Side-chain replacements in an antibody Fv against a bacterial glycosyl-hydrolase 97 domain

A protein surface that mixes hydrophobic and charged side chains poses a chemical problem: a binder must cover nonpolar groups without stripping water from charges it cannot pair. The target here presented such a surface. It was a bacterial glycosyl-hydrolase 97 C-terminal oligomerisation domain-containing protein, possibly a single domain of it.

Target sequence: MNLLANPCREMIKSIPSIWDETVVLPPSEIGEVAVFARRSRHTWFLAILNGPSARTIRVPLSFLGPEPYNALLIRDNKDSTAAVNIEKTVLKRDDSPVIELHEGGGFIARFSRK

Starting Fv: VH: QVQLQQSGPGLVKPSGTLSLTCAVSGASSLLLGELSWVRQSPGRGLEWIGGIDFAGITVYSPSLKSRVTMSVDQPKNQFSLHLTSVTAADTAVYYCAREEDDDLYWGQGTLVTVSS VL: DIQLTQSPSSLSVSVGDRVTITCRASQAINKYIAWYQQKPGKAPKLLLYAVSYLDSGVPSRFSGSGSGTDFTLTISSLQPEDFATYYCQHQNSESFFGGGTKVEIK

Here is the predicted structure of the unmutated complex.
Amino acid sequence: MNLLANPCREMIKSIPSIWDETVVLPPSEIGEVAVFARRSRHTWFLAILNGPSARTIRVPLSFLGPEPYNALLIRDNKDSTAAVNIEKTVLKRDDSPVIELHEGGGFIARFSRK
Amino acid sequence: QVQLQQSGPGLVKPSGTLSLTCAVSGASSLLLGELSWVRQSPGRGLEWIGGIDFAGITVYSPSLKSRVTMSVDQPKNQFSLHLTSVTAADTAVYYCAREEDDDLYWGQGTLVTVSS
Amino acid sequence: DIQLTQSPSSLSVSVGDRVTITCRASQAINKYIAWYQQKPGKAPKLLLYAVSYLDSGVPSRFSGSGSGTDFTLTISSLQPEDFATYYCQHQNSESFFGGGTKVEIK
């Protein structure tokens, strides 16, 4: 079985590995999907590495501080496995965004606070 | 404190290539924030040229896409703009910008004139 | 492609006036609209992001609202330092600016 290349997966590999804090989040399941957040100072990065099955997961943002965060989201493109969608929004710790993932796909987000 | 210093020639011949560089100081890493170029001309106002996100993805304005490239030189903490086949319509003040930790920082601006 | 149409293109107003500037998108967009103030010879200064959030240090007389295709910037009581040109911007994968609104002294 050959895994398809996914831009999000390659981008996750390029994110620096030295962090102040790393948290593995509850939707994670060994062999199926990895969901983790990493913090450098006041900025959080959320990463999702999906396994061989397409899935939709809800990710609680309770790792964030209580203030609003500017969020830059990089999602799988539903029309092309070689492309991503980039979305800029404001999210808070009480949000639980729904993330759609291709087989072998991924998601990354950066949260910066005000 | 993050500071952006622009460099590059202010005069470019028609059909030539406009090339600008933005040096970033005081930032932790170029690719932990967003980088962009914006220009402003009297007849067109502010125009976003393109940007590079924290994951290194480059996106260009649809109207300039065929003529523009942007690149990052991480060891030098610099990013660059190249715009080919310029005409008088490309005469503008060019700004680089960086978003880091909710703050938006601008370069000083560079007037580039396209003239024979 | 999304186009942003600002209106009016210019205003002649007095200190103390309430100023409203509109930004209309050519199609419905998400709520990431930013507003900038620019004075001659200076880079733009961010005022609001995500429709209604004030940037740090921006006076509370500035406010923003809107959804779908229609967004507004309001200055509740214009101050002398508010004479400037104002721009809206939408940003997702691609970014687009409005044409600007020049606010001038009457």

Every structure and every effect on binding was predicted by computer, and none was measured. The prefixes H: and L: mark the binder's heavy and light chains, while target residues carry no prefix. Numbering runs sequentially along each chain and follows no antibody scheme. Each candidate was built from the best design so far and compared with it, and only those scoring above it were carried forward.

1. H:L32W + H:D53N + H:D101E scored far below the starting design. In CDR-H1, H:Leu32 had rested against Pro16 and Phe45. H:Asp53 in CDR-H2 had only grazed the target, and H:Asp101 in CDR-H3 had hydrogen-bonded to Thr43. The bulky tryptophan may not have fitted, but the candidate could not be placed reliably, and no single replacement could be blamed.

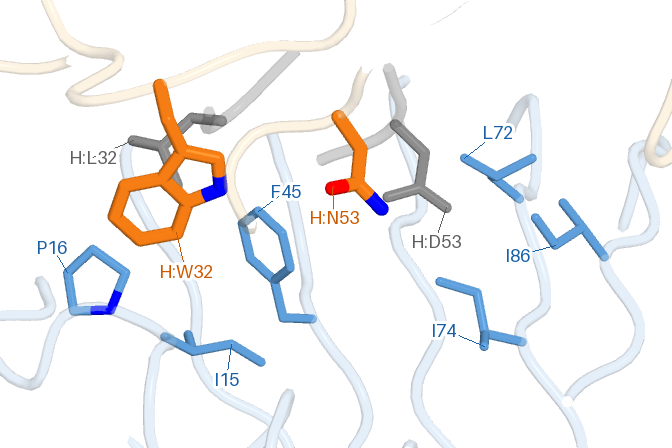
H:L32W + H:D53N laid onto the earlier pose near Pro16, Phe45 and Leu72, with old side chains gray, new ones orange and target residues blue. Only one of the repeated predictions is pictured each time, with dashes for its possible hydrogen bonds; a bond that most other predictions lack is treated as absent in the text.

2. H:F54L was predicted to be very harmful. This CDR-H2 phenylalanine had lain against Phe45, Leu72, Ile74, Ile108, Ala109 and Arg110, a largely hydrophobic patch on the target's strands. With leucine, no dependable complex emerged. Since leucine is also nonpolar, the ring's size or flat shape probably mattered.

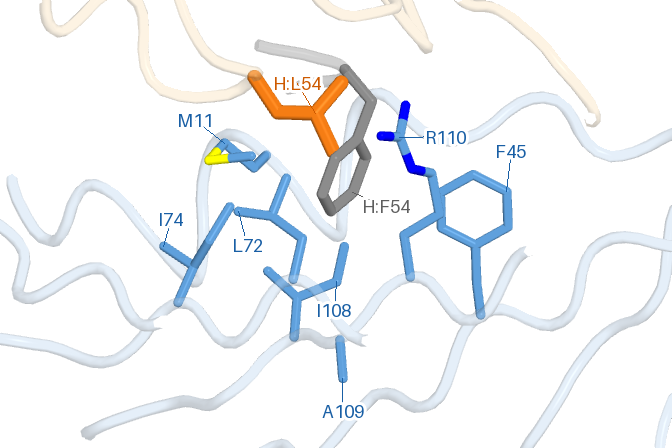
H:F54L with Phe45, Leu72, Ile74, Ile108 and Arg110.

3. H:D102Q + L:D55G + L:Q91E gave a predicted loss. H:Asp102 in CDR-H3 had hydrogen-bonded to Asn70 and Ser112, L:Asp55 in CDR-L2 had formed a salt bridge with Lys114, and L:Gln91 in CDR-L3 had hydrogen-bonded to Lys88. The new binding geometry was uncertain. Removing acidic groups beside the basic Arg113 and Lys114 was one plausible cause.

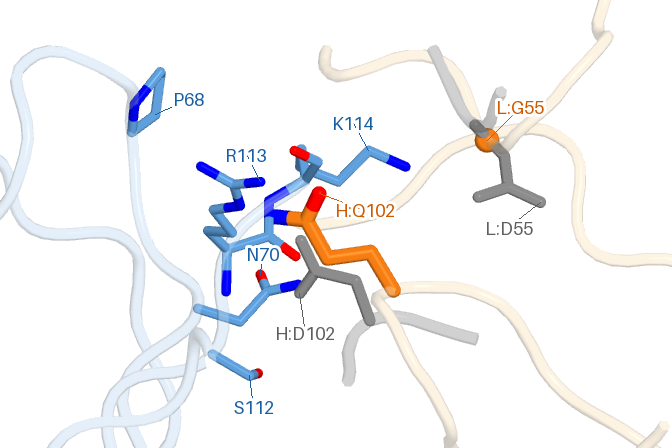
H:D102Q + L:D55G laid onto the earlier pose near Asn70, Ser112 and Lys114.

4. L:S93L produced a large predicted gain and was carried forward. The CDR-L3 serine had hydrogen-bonded to the backbone of Ile86. Leucine instead lay against Lys88, which also gained a salt bridge with H:Asp53. Lysine has a hydrocarbon stem beneath its charged tip, so covering the stem while pairing the charge may have outweighed the lost hydrogen bonds.

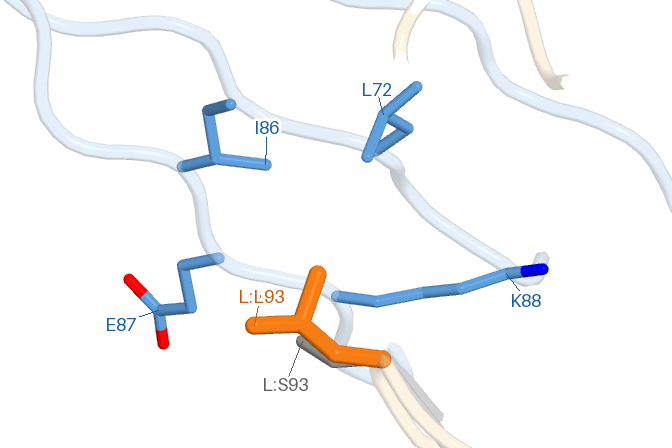
L:S93L near Ile86 and Lys88, with the old binder laid onto the new pose.

5. H:D53E + L:Q91G + L:L93I scored below the best design so far. H:Asp53 had by now bridged both Lys88 and Arg110, whereas the longer glutamate paired only with Lys88. Glycine gave up the marginal contacts of L:Gln91, and isoleucine touched Ile86 and Glu87 as well as Lys88. The wider packing apparently did not compensate for the other changes.

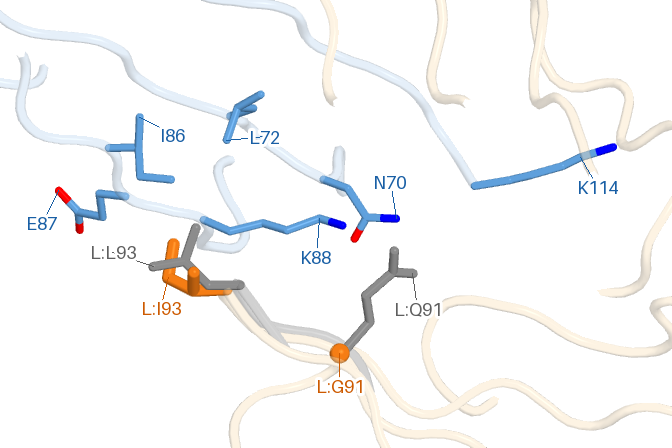
L:L93I + L:Q91G with Asn70, Ile86, Glu87 and Lys88.

6. H:F54I + H:D101G + L:N92L led to a large predicted loss. H:Phe54 had covered the hydrophobic patch, H:Asp101 had leaned on Arg41, and L:Asn92 in CDR-L3 had brushed Lys88 and Thr89. No trustworthy arrangement was found for the candidate. Losing the ring was the likeliest cause, given candidate 2, although the other replacements may have contributed.

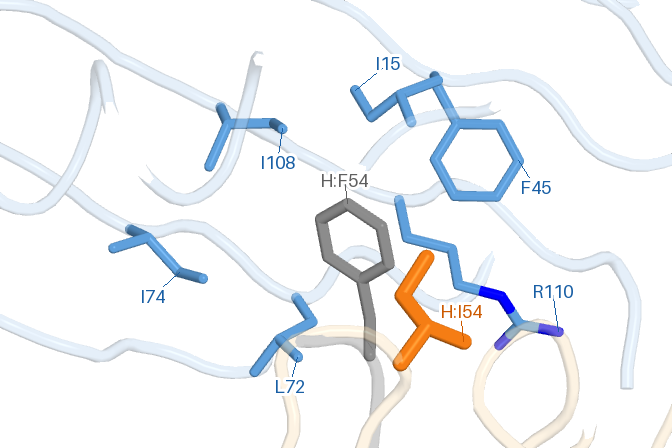
H:F54I laid onto the earlier pose among Ile15, Phe45, Ile74 and Ile108.

7. H:I57V + L:Y32F + L:N92G was predicted to be helpful, and all three replacements were kept. In CDR-H2, valine preserved the isoleucine's contacts with Leu72, Ile74 and Ile86. In CDR-L1, phenylalanine lost the tyrosine's hydrogen bond to the Lys114 backbone but extended its packing from Asn70 and Val90 to Tyr69, Arg113 and Lys114. L:Gly92 remained peripheral, while neighbouring L:Gln91 gained a backbone hydrogen bond to Asn70 and H:Phe54 reached Ala109. The loops may have settled more closely, but the credit could not be divided.

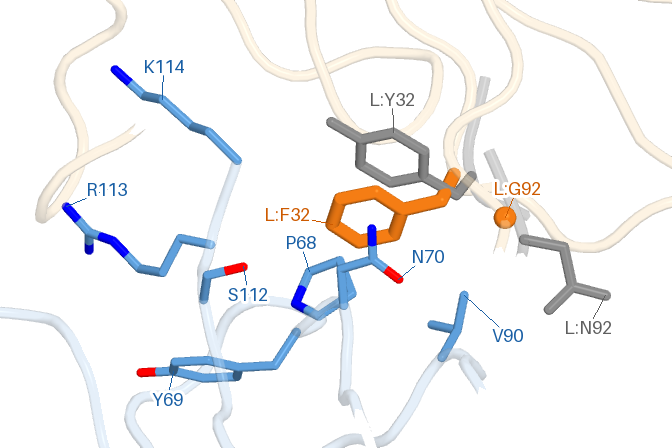
L:Y32F + L:N92G with Tyr69, Asn70, Val90, Arg113 and Lys114.

8. H:G33S + L:N30Y + L:G92T scored far below the best design so far. Tyrosine in CDR-L1 met Val90 as asparagine had, threonine still only skimmed Lys88, and serine in CDR-H1 made no lasting contact. Elsewhere, H:Glu34 gained a salt bridge with Arg110, but H:Asp53 lost its bridge with Lys88, and CDR-H2 lost some hydrophobic packing. Glycine permits backbone shapes that other residues resist, so replacing the glycines may have shifted the loops.

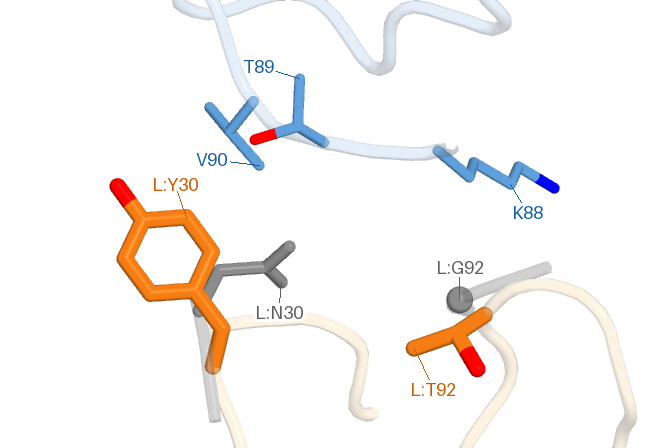
L:N30Y + L:G92T beside Lys88, Thr89 and Val90.

9. H:D53V + H:A55V + L:N30R was predicted to be harmful. H:Val53 kept contact with Leu72 but could not form the aspartate's salt bridges. H:Val55 in CDR-H2 added Ile15 and Ile108 to the alanine's contact with Met11, while L:Arg30 left Val90. H:Glu34 also lost its bridge with Lys88. Weaker charge pairing, with an added arginine near that lysine, may have outweighed the extra packing.

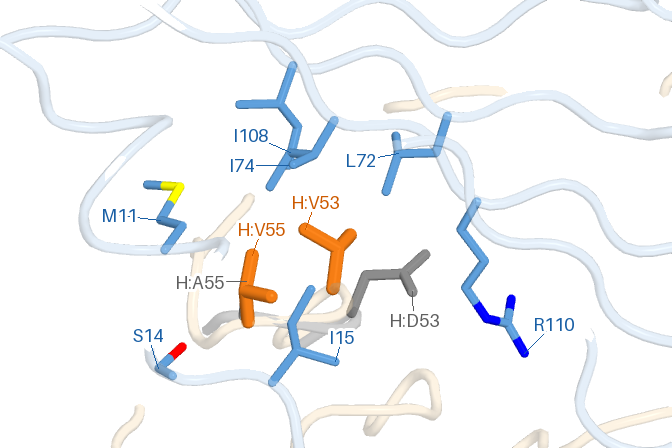
H:A55V + H:D53V with Met11, Ile15, Leu72, Ile108 and Arg110.

10. For H:L32Q + L:Q91R + L:L93S, the result was a predicted loss. H:Gln32 retained Pro16 but lost Phe45. L:Arg91 hydrogen-bonded to the Lys114 backbone in place of Asn70 and brought a positive charge close to Lys88. Serine surrendered the leucine's packing against Ile86 and Lys88, reversing candidate 4. Both charge repulsion and reduced nonpolar contact could have contributed.

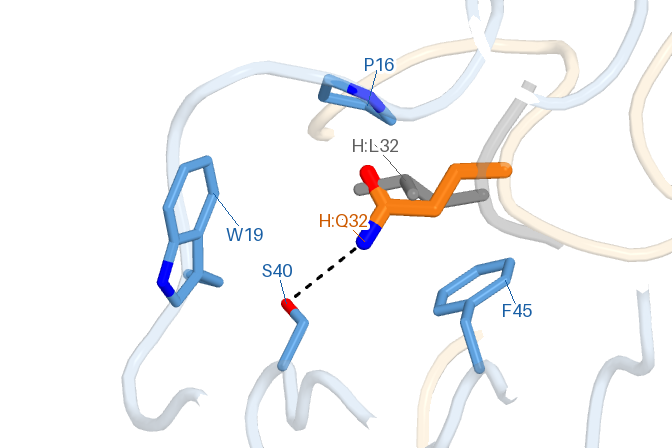
H:L32Q near Pro16, Trp19 and Phe45.

11. H:F54E caused a large predicted loss. The ring had spanned the hydrophobic patch, including Ile15, and the glutamate variant had no well-defined position on the target. Although Arg110 lay nearby, burying a carboxylate among nonpolar side chains probably cost more than any salt bridge could repay.

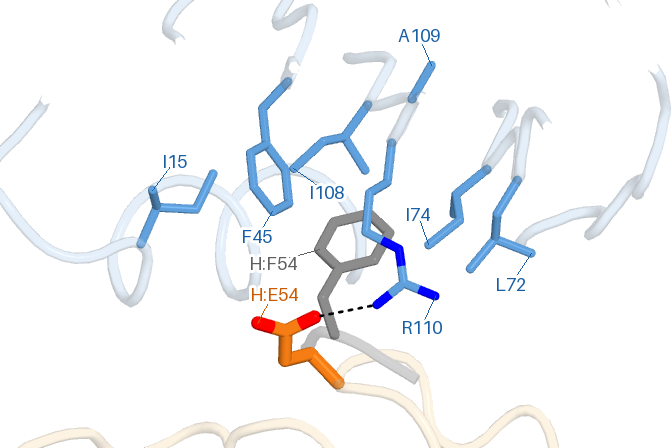
H:F54E among Ile15, Phe45, Leu72, Ile108 and Arg110.

12. H:F54A was predicted to be strongly harmful. The complex again could not be modelled with confidence. Alanine introduced no charge, so simply removing the ring from Phe45, Ile108 and their neighbours appeared sufficient to undo the interface.

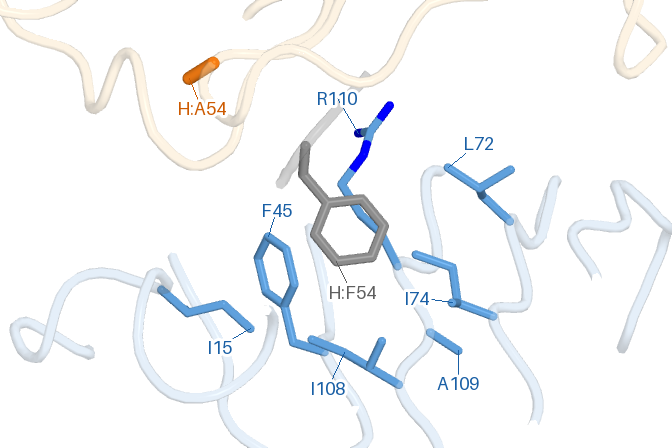
H:F54A laid onto the earlier pose among Phe45, Leu72, Ile74 and Ile108.

13. H:L35S + H:D53L + L:K31N scored above the best design so far and took its place. H:Leu53 stayed against Leu72 without the aspartate's bridges to Lys88 and Arg110. Meanwhile, H:Glu34 gained a bridge to Arg110, and H:Asp102 gained one to Lys114. Such compensation may explain why a nonpolar residue was accommodated here although candidate 9 lost ground. H:35 in CDR-H1 had no stable target contact before or after, and L:31 in CDR-L1 only grazed Val90, so contacts did not explain their roles.

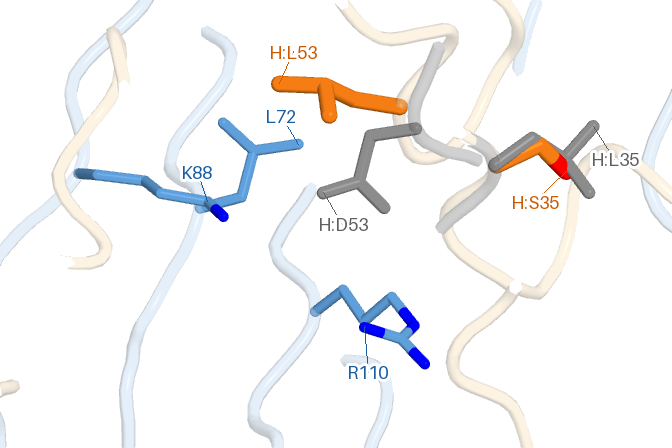
H:D53L + H:L35S with Leu72, Lys88 and Arg110.

14. H:L32V + H:A55K + L:F32Q brought a predicted loss. The shorter H:Val32 no longer reached Phe45. L:Gln32 hydrogen-bonded to Asn70 but gave up the ring's contacts with Tyr69, Arg113 and Lys114. H:Lys55 engaged Met11 and Ser14, where alanine had contributed little, but neighbouring H:Phe54 lost Leu72 and Ala109. The new polar contacts apparently did not repay the lost packing.

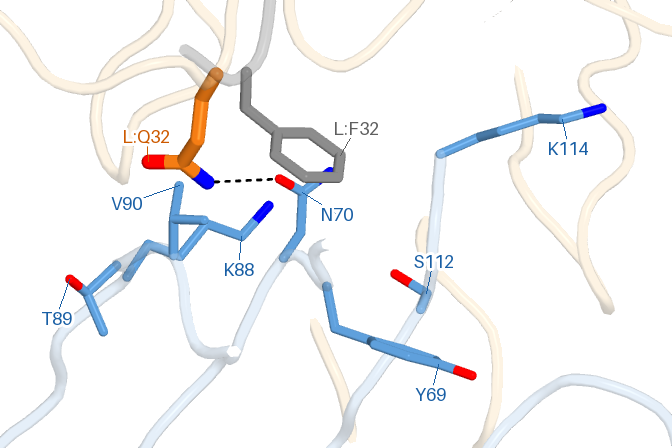
L:F32Q with Tyr69, Asn70, Thr89, Val90 and Lys114.

15. H:G33D + L:N30K + L:L93R scored below the best design so far. H:Asp33 formed a salt bridge with Arg110, which glycine had only brushed. However, L:Lys30 drew back from Val90, and L:Arg93 kept Ile86 but lost the leucine's contact with Lys88. Two added positive charges may have been poorly suited to this already basic surface.

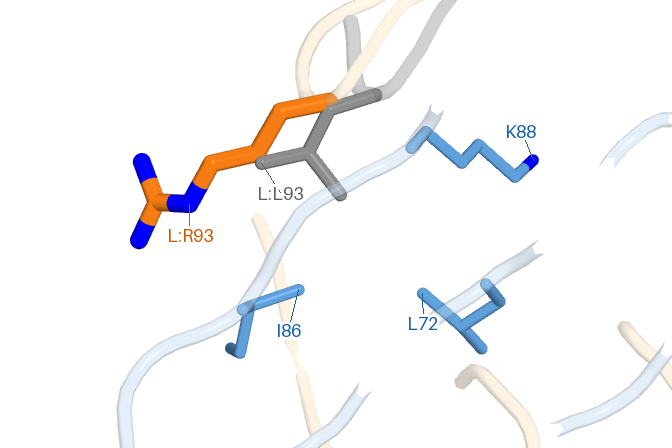
L:L93R with Leu72, Ile86 and Lys88.

16. H:L32N + H:D102Y + H:D103R was predicted to be very harmful. H:Asn32 kept the leucine's contacts. In CDR-H3, H:Tyr102 gained packing and hydrogen bonds around His42 and Tyr69 but forfeited the salt bridges to Arg113 and Lys114. H:Asp103 had paired with Arg41, whereas arginine found no lasting partner. Removing two acids and adding a base opposite these positive residues was the likeliest explanation.

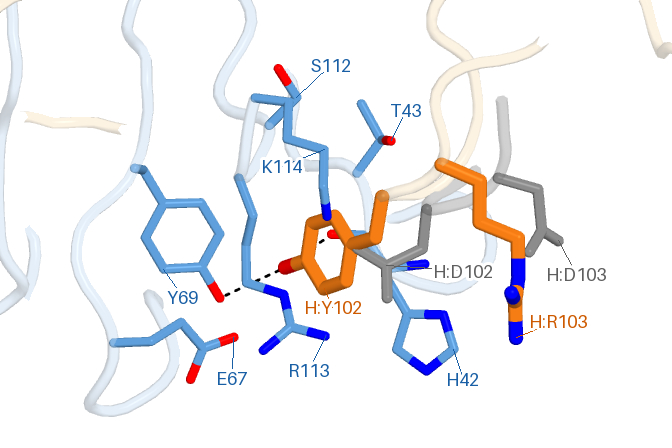
H:D102Y + H:D103R with His42, Tyr69, Arg113 and Lys114.

17. With H:F54G + H:D102H + L:N30I came a large predicted loss. Glycine left the hydrophobic patch almost uncovered, only skimming Leu72. H:His102 exchanged the aspartate's salt bridges for hydrogen bonds to the His42 and Arg113 backbones, while L:Ile30 added Lys88 and Thr89 to the contact with Val90. The missing ring could alone have accounted for the outcome, though lost charge pairing may have added to it.

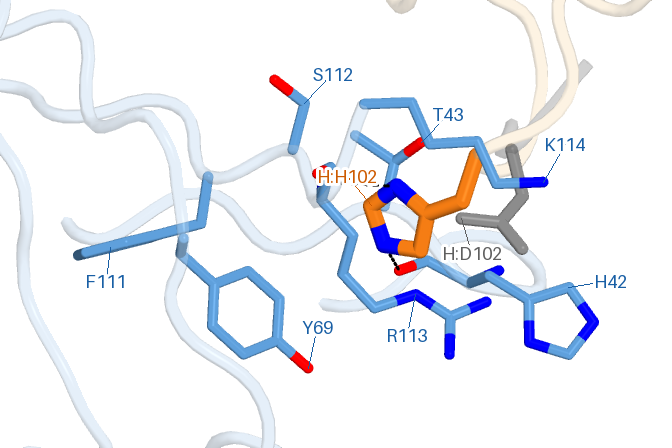
H:D102H with His42, Ser112, Arg113 and Lys114.

18. L:F32Y was predicted to be harmless, scoring about level with the best design so far, and was not adopted. Tyrosine preserved most of the phenylalanine's packing, traded Lys114 for Pro68, and hydrogen-bonded to the backbones of Pro68, Asn70 and Arg113. Either ring seemed to serve, which suggested that removing the hydroxyl had not been the main source of the gain in candidate 7.

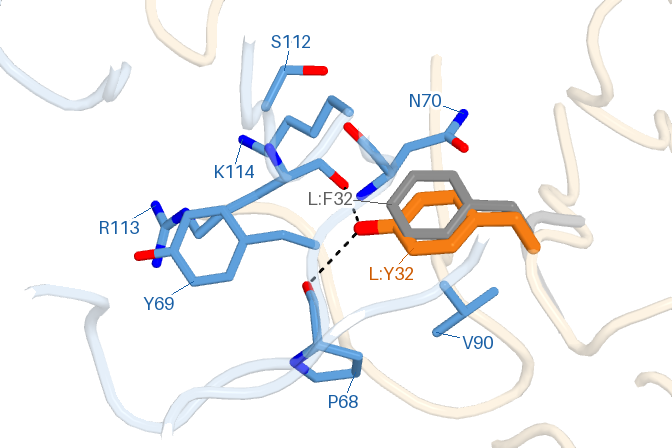
L:F32Y with Pro68, Tyr69, Asn70, Val90 and Arg113.

The best design overall was candidate 13, which had accumulated H:L35S + H:D53L + H:I57V + L:K31N + L:Y32F + L:N92G + L:S93L. It scored far above the starting design, and its interface was predicted with confidence.

Final Fv: VH: QVQLQQSGPGLVKPSGTLSLTCAVSGASSLLLGESSWVRQSPGRGLEWIGGILFAGVTVYSPSLKSRVTMSVDQPKNQFSLHLTSVTAADTAVYYCAREEDDDLYWGQGTLVTVSS VL: DIQLTQSPSSLSVSVGDRVTITCRASQAINNFIAWYQQKPGKAPKLLLYAVSYLDSGVPSRFSGSGSGTDFTLTISSLQPEDFATYYCQHQGLESFFGGGTKVEIK

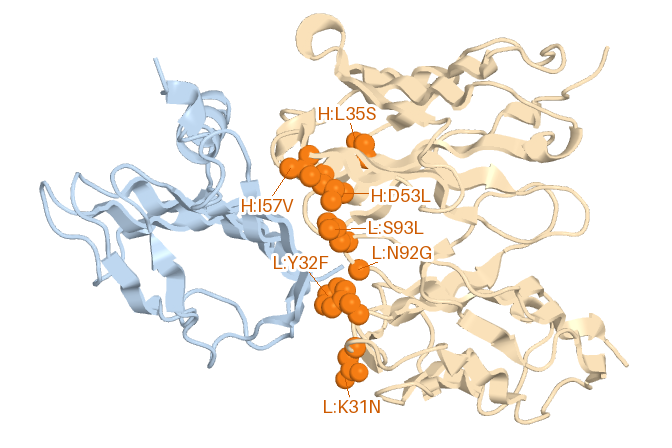
The whole final complex, with the target pale blue, the binder pale orange and the side chains that differ from the start as orange spheres.

The predictions favoured a binder with a hydrophobic anchor supported by acidic residues. The clearest requirement was the aromatic ring of H:Phe54 on the patch around Phe45, Leu72 and Ile108, where even leucine did not substitute. Leucine at L:93, against Ile86 and Lys88, gave the only gain traced to a single replacement. Phenylalanine and tyrosine served about equally at L:32, beside Asn70 and Val90.

Less directly, since the evidence came from combined replacements, the predictions favoured leucine at H:32, against Pro16 and Phe45, and carboxylates opposite the target's basic residues. H:Glu34 and H:Glu99 between them paired Lys88 and Arg110, H:Asp102 and L:Asp55 between them paired Arg113 and Lys114, and H:Asp103 met Arg41. The changes to avoid were removing the H:54 ring, giving up salt bridges that no other residue took over, adding lysine or arginine near the target's positive charges and, more tentatively, replacing the glycines at H:33 and L:92.